Nanobody variants against a plant SWIM-type domain-containing protein

Target, a SWIM-type domain-containing protein from Embryophyta: MSASSLVADTVWKTIESTQSVTEEQLSILHFLFGKNLERATKIVDQRGVKKISGQPSGRSIFQVVGESRRKEEYFCFPEHYCACYSFFYDIVNRGEQLCCKHQLAARLAAALGAFIDVKVSDEQLALLLIKL

Starting nanobody, numbered sequentially along the chain: QLQLVETGGGLVKPGGSLRLSCVVSGFGIHFSYMAWVRQAPGKELEWVSSIRVVDRDTYYEDSVKGRFTISTDNAKNTLYLQMSSLKPEDTAVYYCARGHLWDTDPEDIHWGQGTQVTVSS

Modelled complex:
Amino acid sequence: MSASSLVADTVWKTIESTQSVTEEQLSILHFLFGKNLERATKIVDQRGVKKISGQPSGRSIFQVVGESRRKEEYFCFPEHYCACYSFFYDIVNRGEQLCCKHQLAARLAAALGAFIDVKVSDEQLALLLIKL
Amino acid sequence: QLQLVETGGGLVKPGGSLRLSCVVSGFGIHFSYMAWVRQAPGKELEWVSSIRVVDRDTYYEDSVKGRFTISTDNAKNTLYLQMSSLKPEDTAVYYCARGHLWDTDPEDIHWGQGTQVTVSS
């Protein structure tokens, strides 16, 4: 486990437990993630993060809009998986990056309540997940 | 589309109070610097107050310290300016402005259309 990974985990745990982000925490994340953090904050403020919750189970997934002109949408489990190209190549294959910008956006949005809340039936949620 | 719409201006007697609102639509404000800027008749724009929204760090121009309070309600995507102890010198059009944390280009700053505040007997 790298020193960068330990610092990131500590900052995220604090953010998630307090449900807030300080300027100091944001500066640390910016040092670690660089342009991906900047892009993630723009995605959050551009209302690019949806939380899709199935009813009645309450299970949820995040859907994050990409920055490209196509406005592609990616399903994202913030700590575990993102369907984007960067997750498969930079994180899974090389193991050198901690998070893609979509994962960062989902984590920030979840912590701040800064997402579009979308409720669907559990059947509809299952259909969305099959397409992954 | 990012839009900023100011409301809450009006006519008030000296010593009175007003609360200005700036509703932001299209974009959230969590990672923004937001500001109130005013322009009195025949005068240049004057910065009044700023807030870094993520941690609510605030700054005030000296002449308004202790009388004005800048704040946000992130759930309503709204910036406020609570004005008290108003003086005739506070008469101006008040504008809301928004920039993203890491953007430094003036063209990335968005402005509202302004709301008139008039302080007179």

All structures and outcomes here are computed, so statements about binding describe how good an interface is predicted to be, and none has been tested by experiment.

1. Q: With the starting nanobody as the template, the best design so far, what do serine in place of Phe31 and glutamate in place of Arg52 do? A: The pair is predicted to diminish binding greatly, and the template stays. Binder Phe31, in CDR1, lies against target Leu26, Thr41, Val44, Asp45, Leu108 and Leu112, while Arg52, in CDR2, rests on target Glu23. The variant cannot be placed reliably. Serine probably leaves a largely hydrophobic patch uncovered and glutamate may repel Glu23, but this step cannot separate the effects.

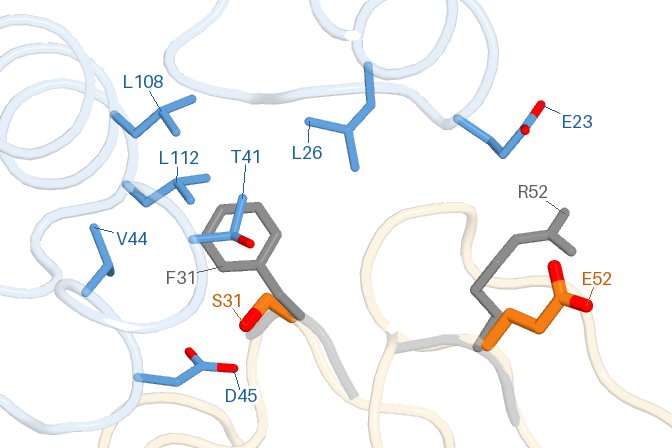
Ser31 and Glu52 (orange) replace Phe31 and Arg52 (gray), overlaid on the template's pose, with target residues including Glu23, Val44 and Leu108 in blue. Each close-up shows one of several predicted models, with close polar atoms joined by dashes; the text follows the consensus of the predictions, so the two can differ.

2. Q: How does histidine in place of Trp102, in CDR3, fare? A: It is predicted to be strongly deleterious and is dropped. Binder Trp102 spreads across the helical target residues Leu26, His30, Leu37, Glu38 and Thr41. With histidine, no dependable binding arrangement emerges, which suggests that its ring is too small and polar for this surface.

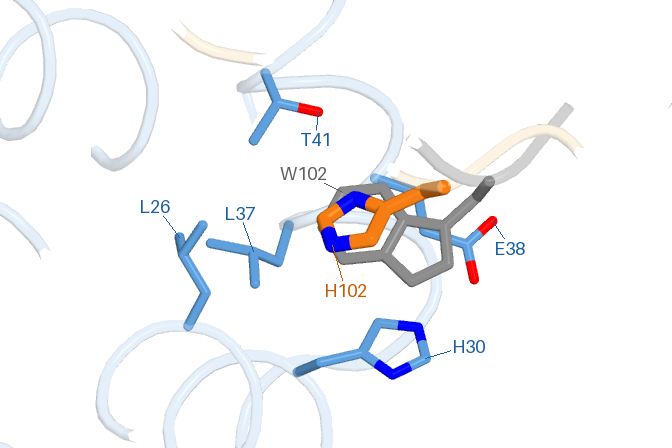
Histidine in place of Trp102, with target Leu26, His30, Leu37, Glu38 and Thr41.

3. Q: What about phenylalanine in place of Trp102? A: This mutation is predicted to be neutral, and the template keeps tryptophan. Phenylalanine no longer reaches target Leu26 but still covers target His30, Leu37, Glu38 and Thr41. Since histidine is also aromatic, the likely requirement is a ring that is both sizeable and hydrophobic.

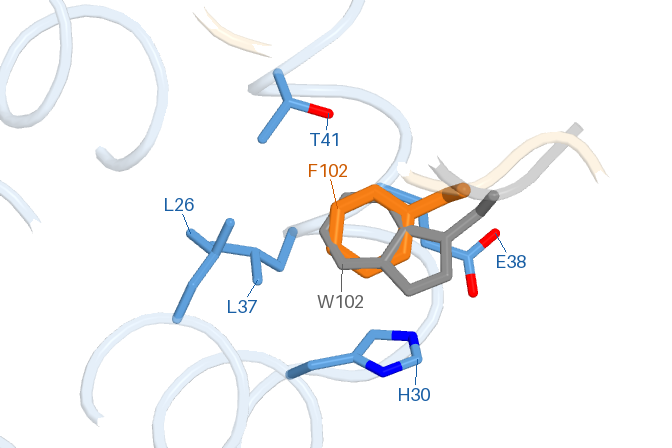
Phenylalanine in place of Trp102, beside target Leu26, His30, Leu37, Glu38 and Thr41.

4. Q: What follows from histidine in place of Phe27 together with glutamine in place of Trp102? A: Binding is predicted to diminish sharply, so neither is kept. In the template, CDR1 residue Phe27 leans on target Gln46, and Trp102 covers the patch around target Leu37. The variant has no trustworthy placement. Polar, flexible glutamine is a plausible cause, given steps 2 and 3, though it is not tested alone.

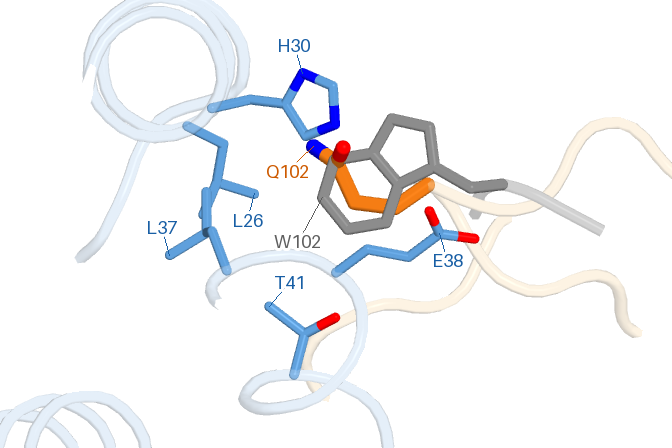
Glutamine in place of Trp102, with target Leu26, His30, Leu37, Glu38 and Thr41.

5. Q: How does CDR1 respond to lysine in place of Gly28? A: The mutation is predicted to be deleterious, and glycine stays. The backbone of binder Gly28 forms a hydrogen bond with the backbone of target Asp45, whereas the lysine variant's position is uncertain. A long side chain may crowd this close approach, or the loop may need a backbone shape that glycine adopts more easily.

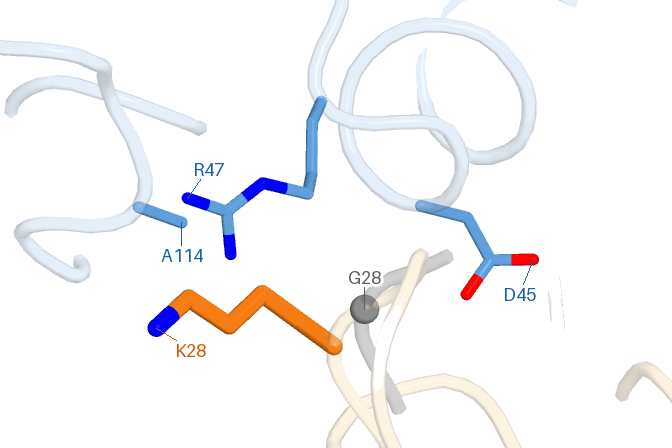
Lysine in place of Gly28, with target Asp45, Arg47 and Ala114.

6. Q: What is the effect of arginine in place of Ile29 with lysine in place of Phe31? A: Together they are predicted to be highly deleterious, leaving the template unchanged. Binder Ile29 only grazes target Asp45, while Phe31 sits among target residues such as Val44, Leu108 and Leu112. No reliable complex is obtained for the variant. Burying a charge there would probably be costly, although Arg29 may also disturb CDR1.

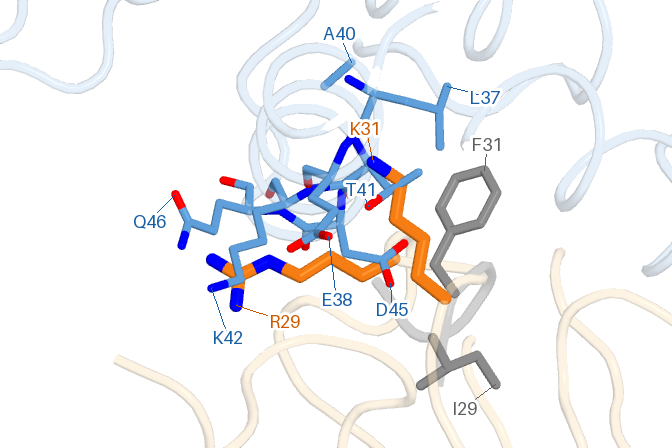
Arg29 and Lys31 replace Ile29 and Phe31, overlaid on the template's pose near target Glu38, Thr41, Lys42 and Asp45.

7. Q: What does asparagine in place of His100, in CDR3, do? A: It is predicted to leave binding about the same, and histidine is retained. Binder His100 hydrogen-bonds to target Thr41 and lies against both Thr41 and Lys42. Asparagine merely brushes Lys42, but binder Trp102 gains a hydrogen bond to Thr41, which may make up for the loss.

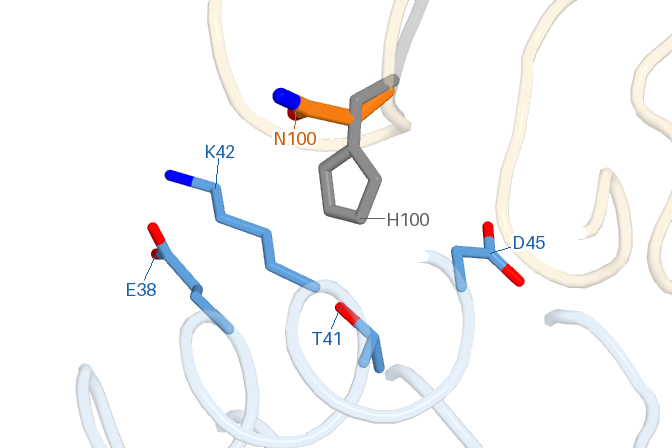
Asparagine in place of His100, with target Glu38, Thr41, Lys42 and Asp45.

8. Q: How does aspartate in place of Phe31 compare with the template? A: This single mutation is predicted to diminish binding severely and is discarded. The ring that meets target Val44, Leu108 and Leu112 gives way to a short, charged group, and the binder's placement becomes unreliable. Aspartate probably suits neither those nonpolar side chains nor the negative charge of target Asp45.

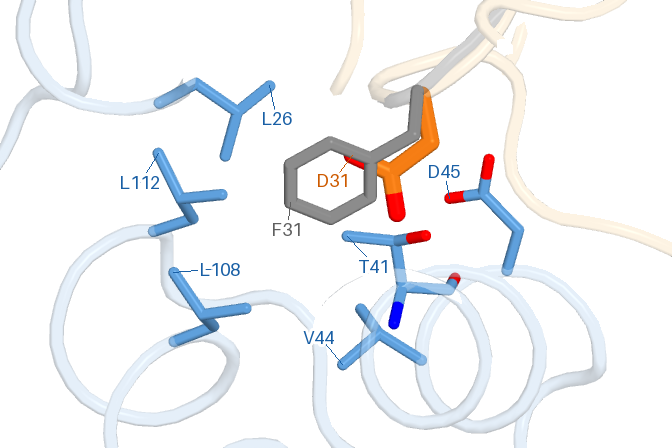
Aspartate in place of Phe31, overlaid on the template's pose near target Val44, Asp45, Leu108 and Leu112.

9. Q: What happens with aspartate in place of Gly26 and arginine in place of Phe31? A: The combination is predicted to be deleterious, though less so than step 8, and is not adopted. Binder Gly26, in CDR1, has only a glancing contact with target Arg47, so losing the extensive packing of Phe31 seems the likelier cause. The variant's contacts are too uncertain to explain why the penalty is smaller.

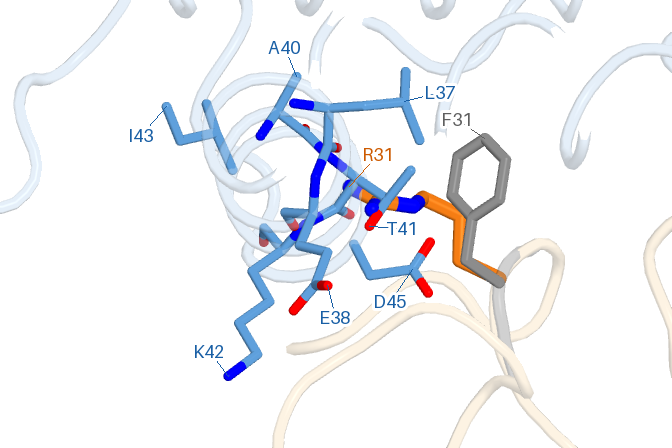
Arginine in place of Phe31, overlaid on the template's pose near target Glu38, Thr41, Lys42 and Asp45.

10. Q: And asparagine in place of Phe31? A: It is predicted to be strongly deleterious, so phenylalanine remains. The template's packing around target Val44 and Leu108 is replaced by no convincing arrangement. Asparagine resembles aspartate in size but is uncharged, which suggests that losing the hydrophobic ring is damaging even without charge repulsion.

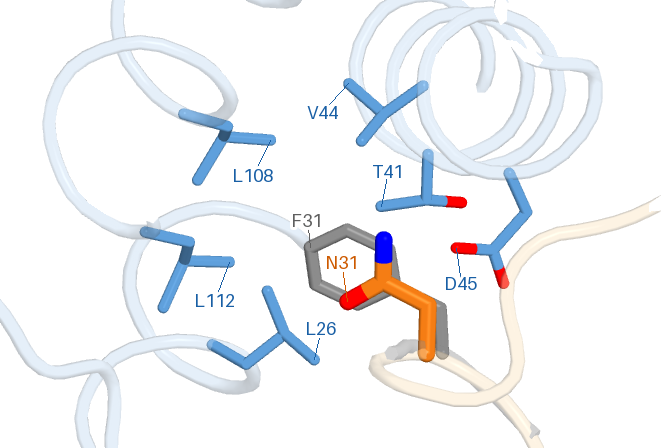
Asparagine in place of Phe31, overlaid on the template's pose near target Thr41, Val44, Leu108 and Leu112.

11. Q: What does serine in place of Phe31 do on its own? A: Binding is predicted to diminish greatly, and the template stands. Serine is probably too small and polar to span the target surface between Leu26 and Leu112, and the variant cannot be positioned with confidence. This mutation is thus enough for a loss like that in step 1, leaving the effect of binder Glu52 unknown.

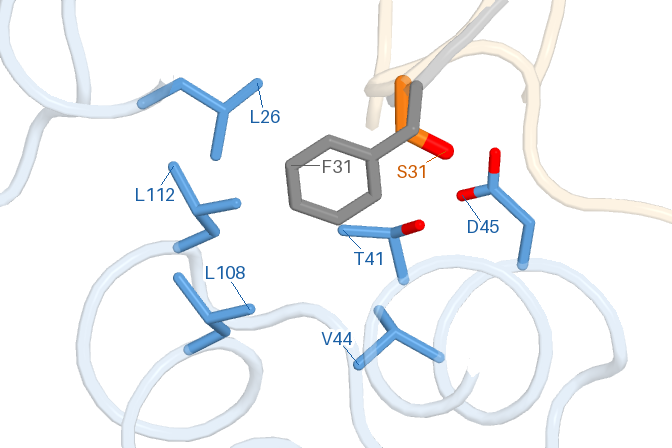
Serine in place of Phe31, overlaid on the template's pose near target Leu26, Val44, Leu108 and Leu112.

12. Q: What follows from alanine in place of Ser32 together with valine in place of Asp57? A: The pair is predicted to be beneficial, and this variant becomes the template. Binder position 32, in CDR1, grazes target Asp45 both before and after, and position 57, in CDR2, makes no consistent target contact in either form. The contacts do not explain the gain. A shift in loop shape or the removal of a negative charge might contribute, but neither mutation can be credited alone.

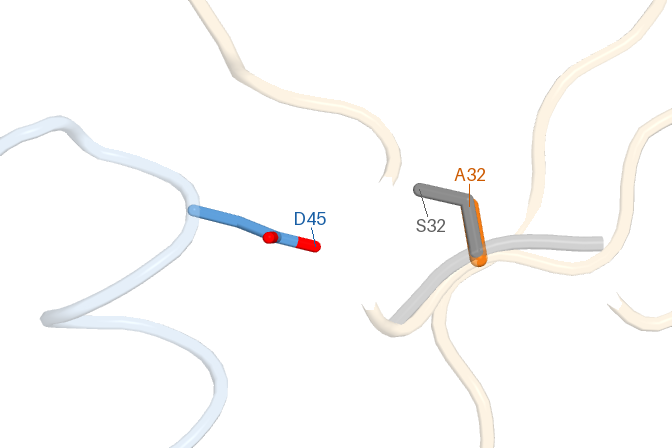
Alanine in place of Ser32, with target Asp45.

13. Q: How does methionine in place of Ile29 fare? A: It is predicted to boost binding and joins Ala32 and Val57 in the template. Methionine, like isoleucine, only brushes target Asp45, but the neighbouring binder His30 now rests against target Leu112. The benefit may therefore be indirect, with an unbranched, flexible side chain letting CDR1 settle more closely onto the target.

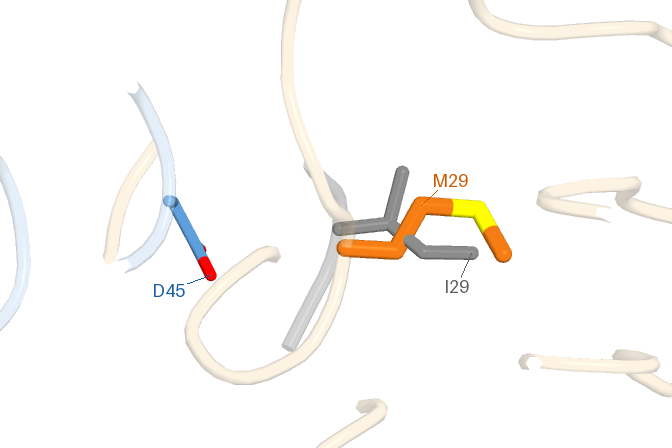
Methionine in place of Ile29, with target Asp45.

14. Q: On this template, what is the effect of serine in place of Phe31? A: The mutation is again predicted to be highly deleterious and is left out. Phe31 still contacts target Leu26, Thr41, Val44, Asp45, Leu108 and Leu112 in the template, and with serine no dependable complex is found. The gains elsewhere apparently cannot stand in for this ring.

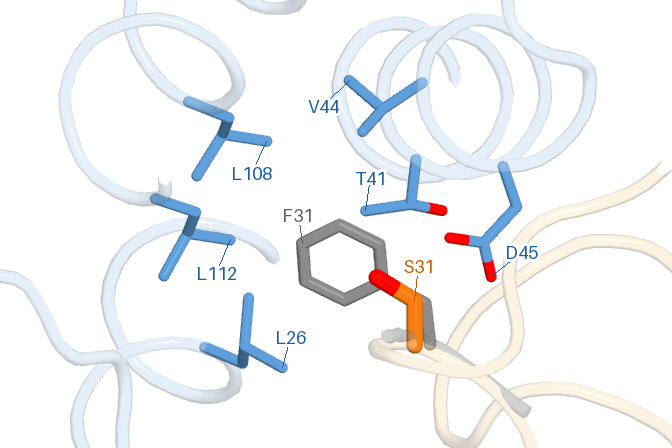
Serine in place of Phe31, overlaid on the template's pose near target Thr41, Val44, Asp45 and Leu112.

15. Q: What happens with alanine in place of Gly26 and valine in place of Leu101? A: They are predicted to diminish binding sharply, and neither is carried forward. Binder position 26 keeps its faint contact with target Arg47 but loses one with Gln46, while position 101, in CDR3, loses its light touch on target Leu26. Binder His100 gives up its hydrogen bond to target Thr41 and its packing against Asp45. Binder Trp102 trades packing for a hydrogen bond at Thr41 and gains contact with target Leu26. CDR3 may be seated differently, but a similar hydrogen-bond exchange is neutral in step 7, so the contacts do not fully explain the loss or single out either mutation.

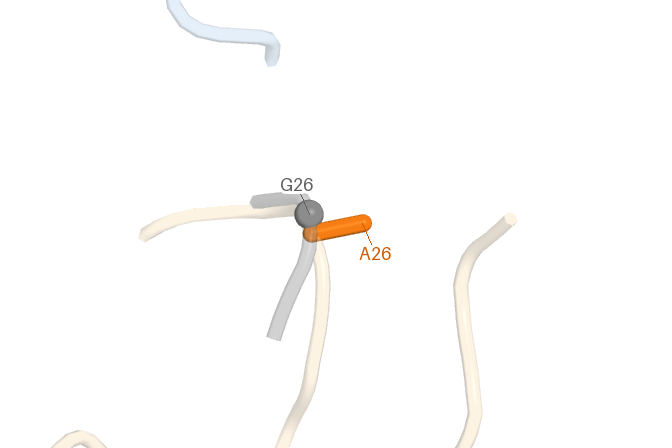
Alanine in place of Gly26, with no target residue near enough to be drawn.

16. Q: What does threonine in place of Asp55, in CDR2, do? A: It is predicted to boost binding greatly and enters the template. Binder Asp55 hardly meets target Glu23, whereas threonine lies against target Thr22 and Glu23 and hydrogen-bonds to the latter. Binder Arg52 gains a salt bridge to Glu23, and binder Val57 now reaches that residue too. Target Leu26 gains packing from binder Trp102 while losing it from Phe31 and Val54. Replacing a carboxylate with a neutral hydrogen-bond donor probably relieves repulsion and lets CDR2 close around the target's glutamate.

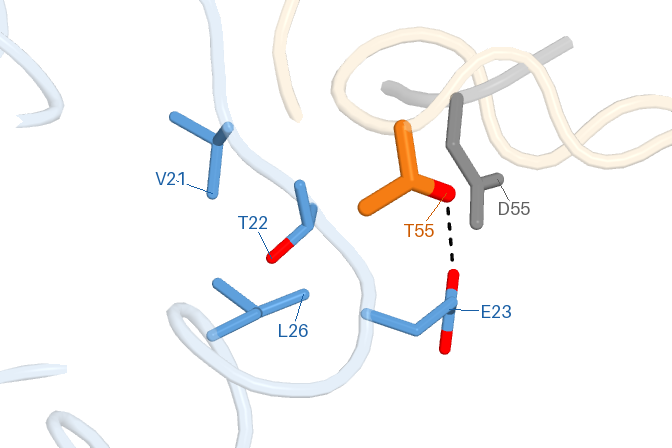
Threonine in place of Asp55, with target Val21, Thr22, Glu23 and Leu26.

17. Q: How does histidine in place of Phe27 fare on its own? A: The mutation is predicted to be neutral, and the template keeps phenylalanine. Either ring rests on target Gln46, a polar partner that seems not to need a strongly hydrophobic neighbour. Although the template has changed since step 4, this points to binder Gln102 as the likelier source of that loss.

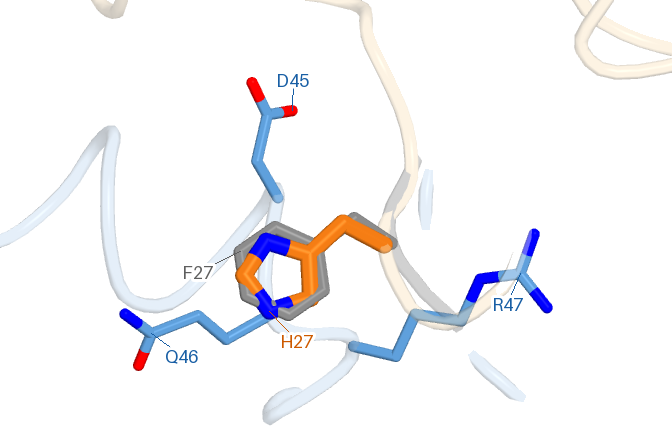
Histidine in place of Phe27, with target Asp45, Gln46 and Arg47.

18. Q: What about aspartate in place of Gly26 by itself? A: Predicted binding is essentially unchanged, so glycine stays. Both residues only skim target Arg47, and no salt bridge appears despite aspartate's opposite charge. This tolerance, seen on a later template, supports the inference that binder Arg31 causes the loss in step 9.

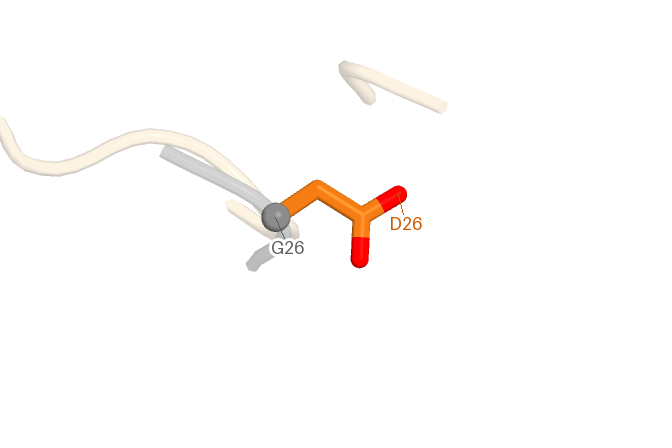
Aspartate in place of Gly26, with no target residue close enough to be shown.

The best design overall carries methionine in place of Ile29, alanine in place of Ser32, threonine in place of Asp55 and valine in place of Asp57. It is predicted to bind far better than the starting nanobody, and its interface is modelled with confidence.

Its sequence is: QLQLVETGGGLVKPGGSLRLSCVVSGFGMHFAYMAWVRQAPGKELEWVSSIRVVTRVTYYEDSVKGRFTISTDNAKNTLYLQMSSLKPEDTAVYYCARGHLWDTDPEDIHWGQGTQVTVSS

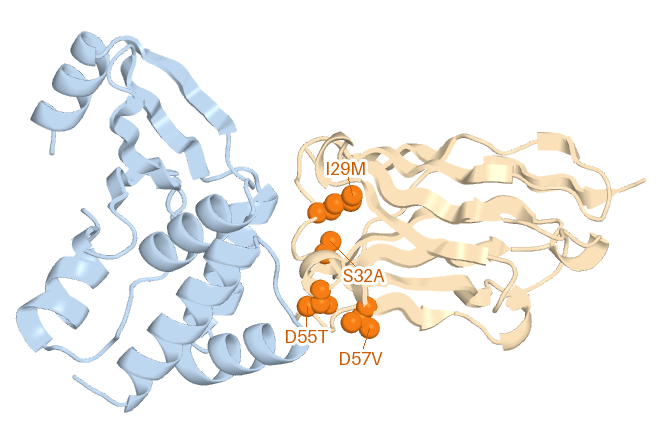
The whole final complex, with the target pale blue, the binder pale orange and the side chains that differ from the start as orange spheres.

Against this target, the predictions favor large hydrophobic rings at binder positions 31 and 102. Phe31 covers the helical surface around target Val44, Leu108 and Leu112, while tryptophan or phenylalanine at 102 covers target His30, Leu37, Glu38 and Thr41. They also favor a CDR1 that keeps Gly28 and fits closely around target Asp45, which takes hydrogen bonds from the backbone of binder Gly28, His30, Phe31 and Ala32 and a salt bridge from Arg98 in CDR3. Methionine at 29 appears to help that fit indirectly.

Opposite target Glu23, the favored CDR2 offers a neutral, hydrogen-bonding threonine at 55, supported by Arg52 and Val57. Binder Asp103 pairs with target Lys42, although neither it nor Arg98 is varied here. Histidine at 27, aspartate at 26 and asparagine at 100 are each tolerated. The predictions argue against polar or charged side chains at 31, smaller polar ones at 102, lysine at 28, aspartate at 55, and the combination of alanine at 26 with valine at 101.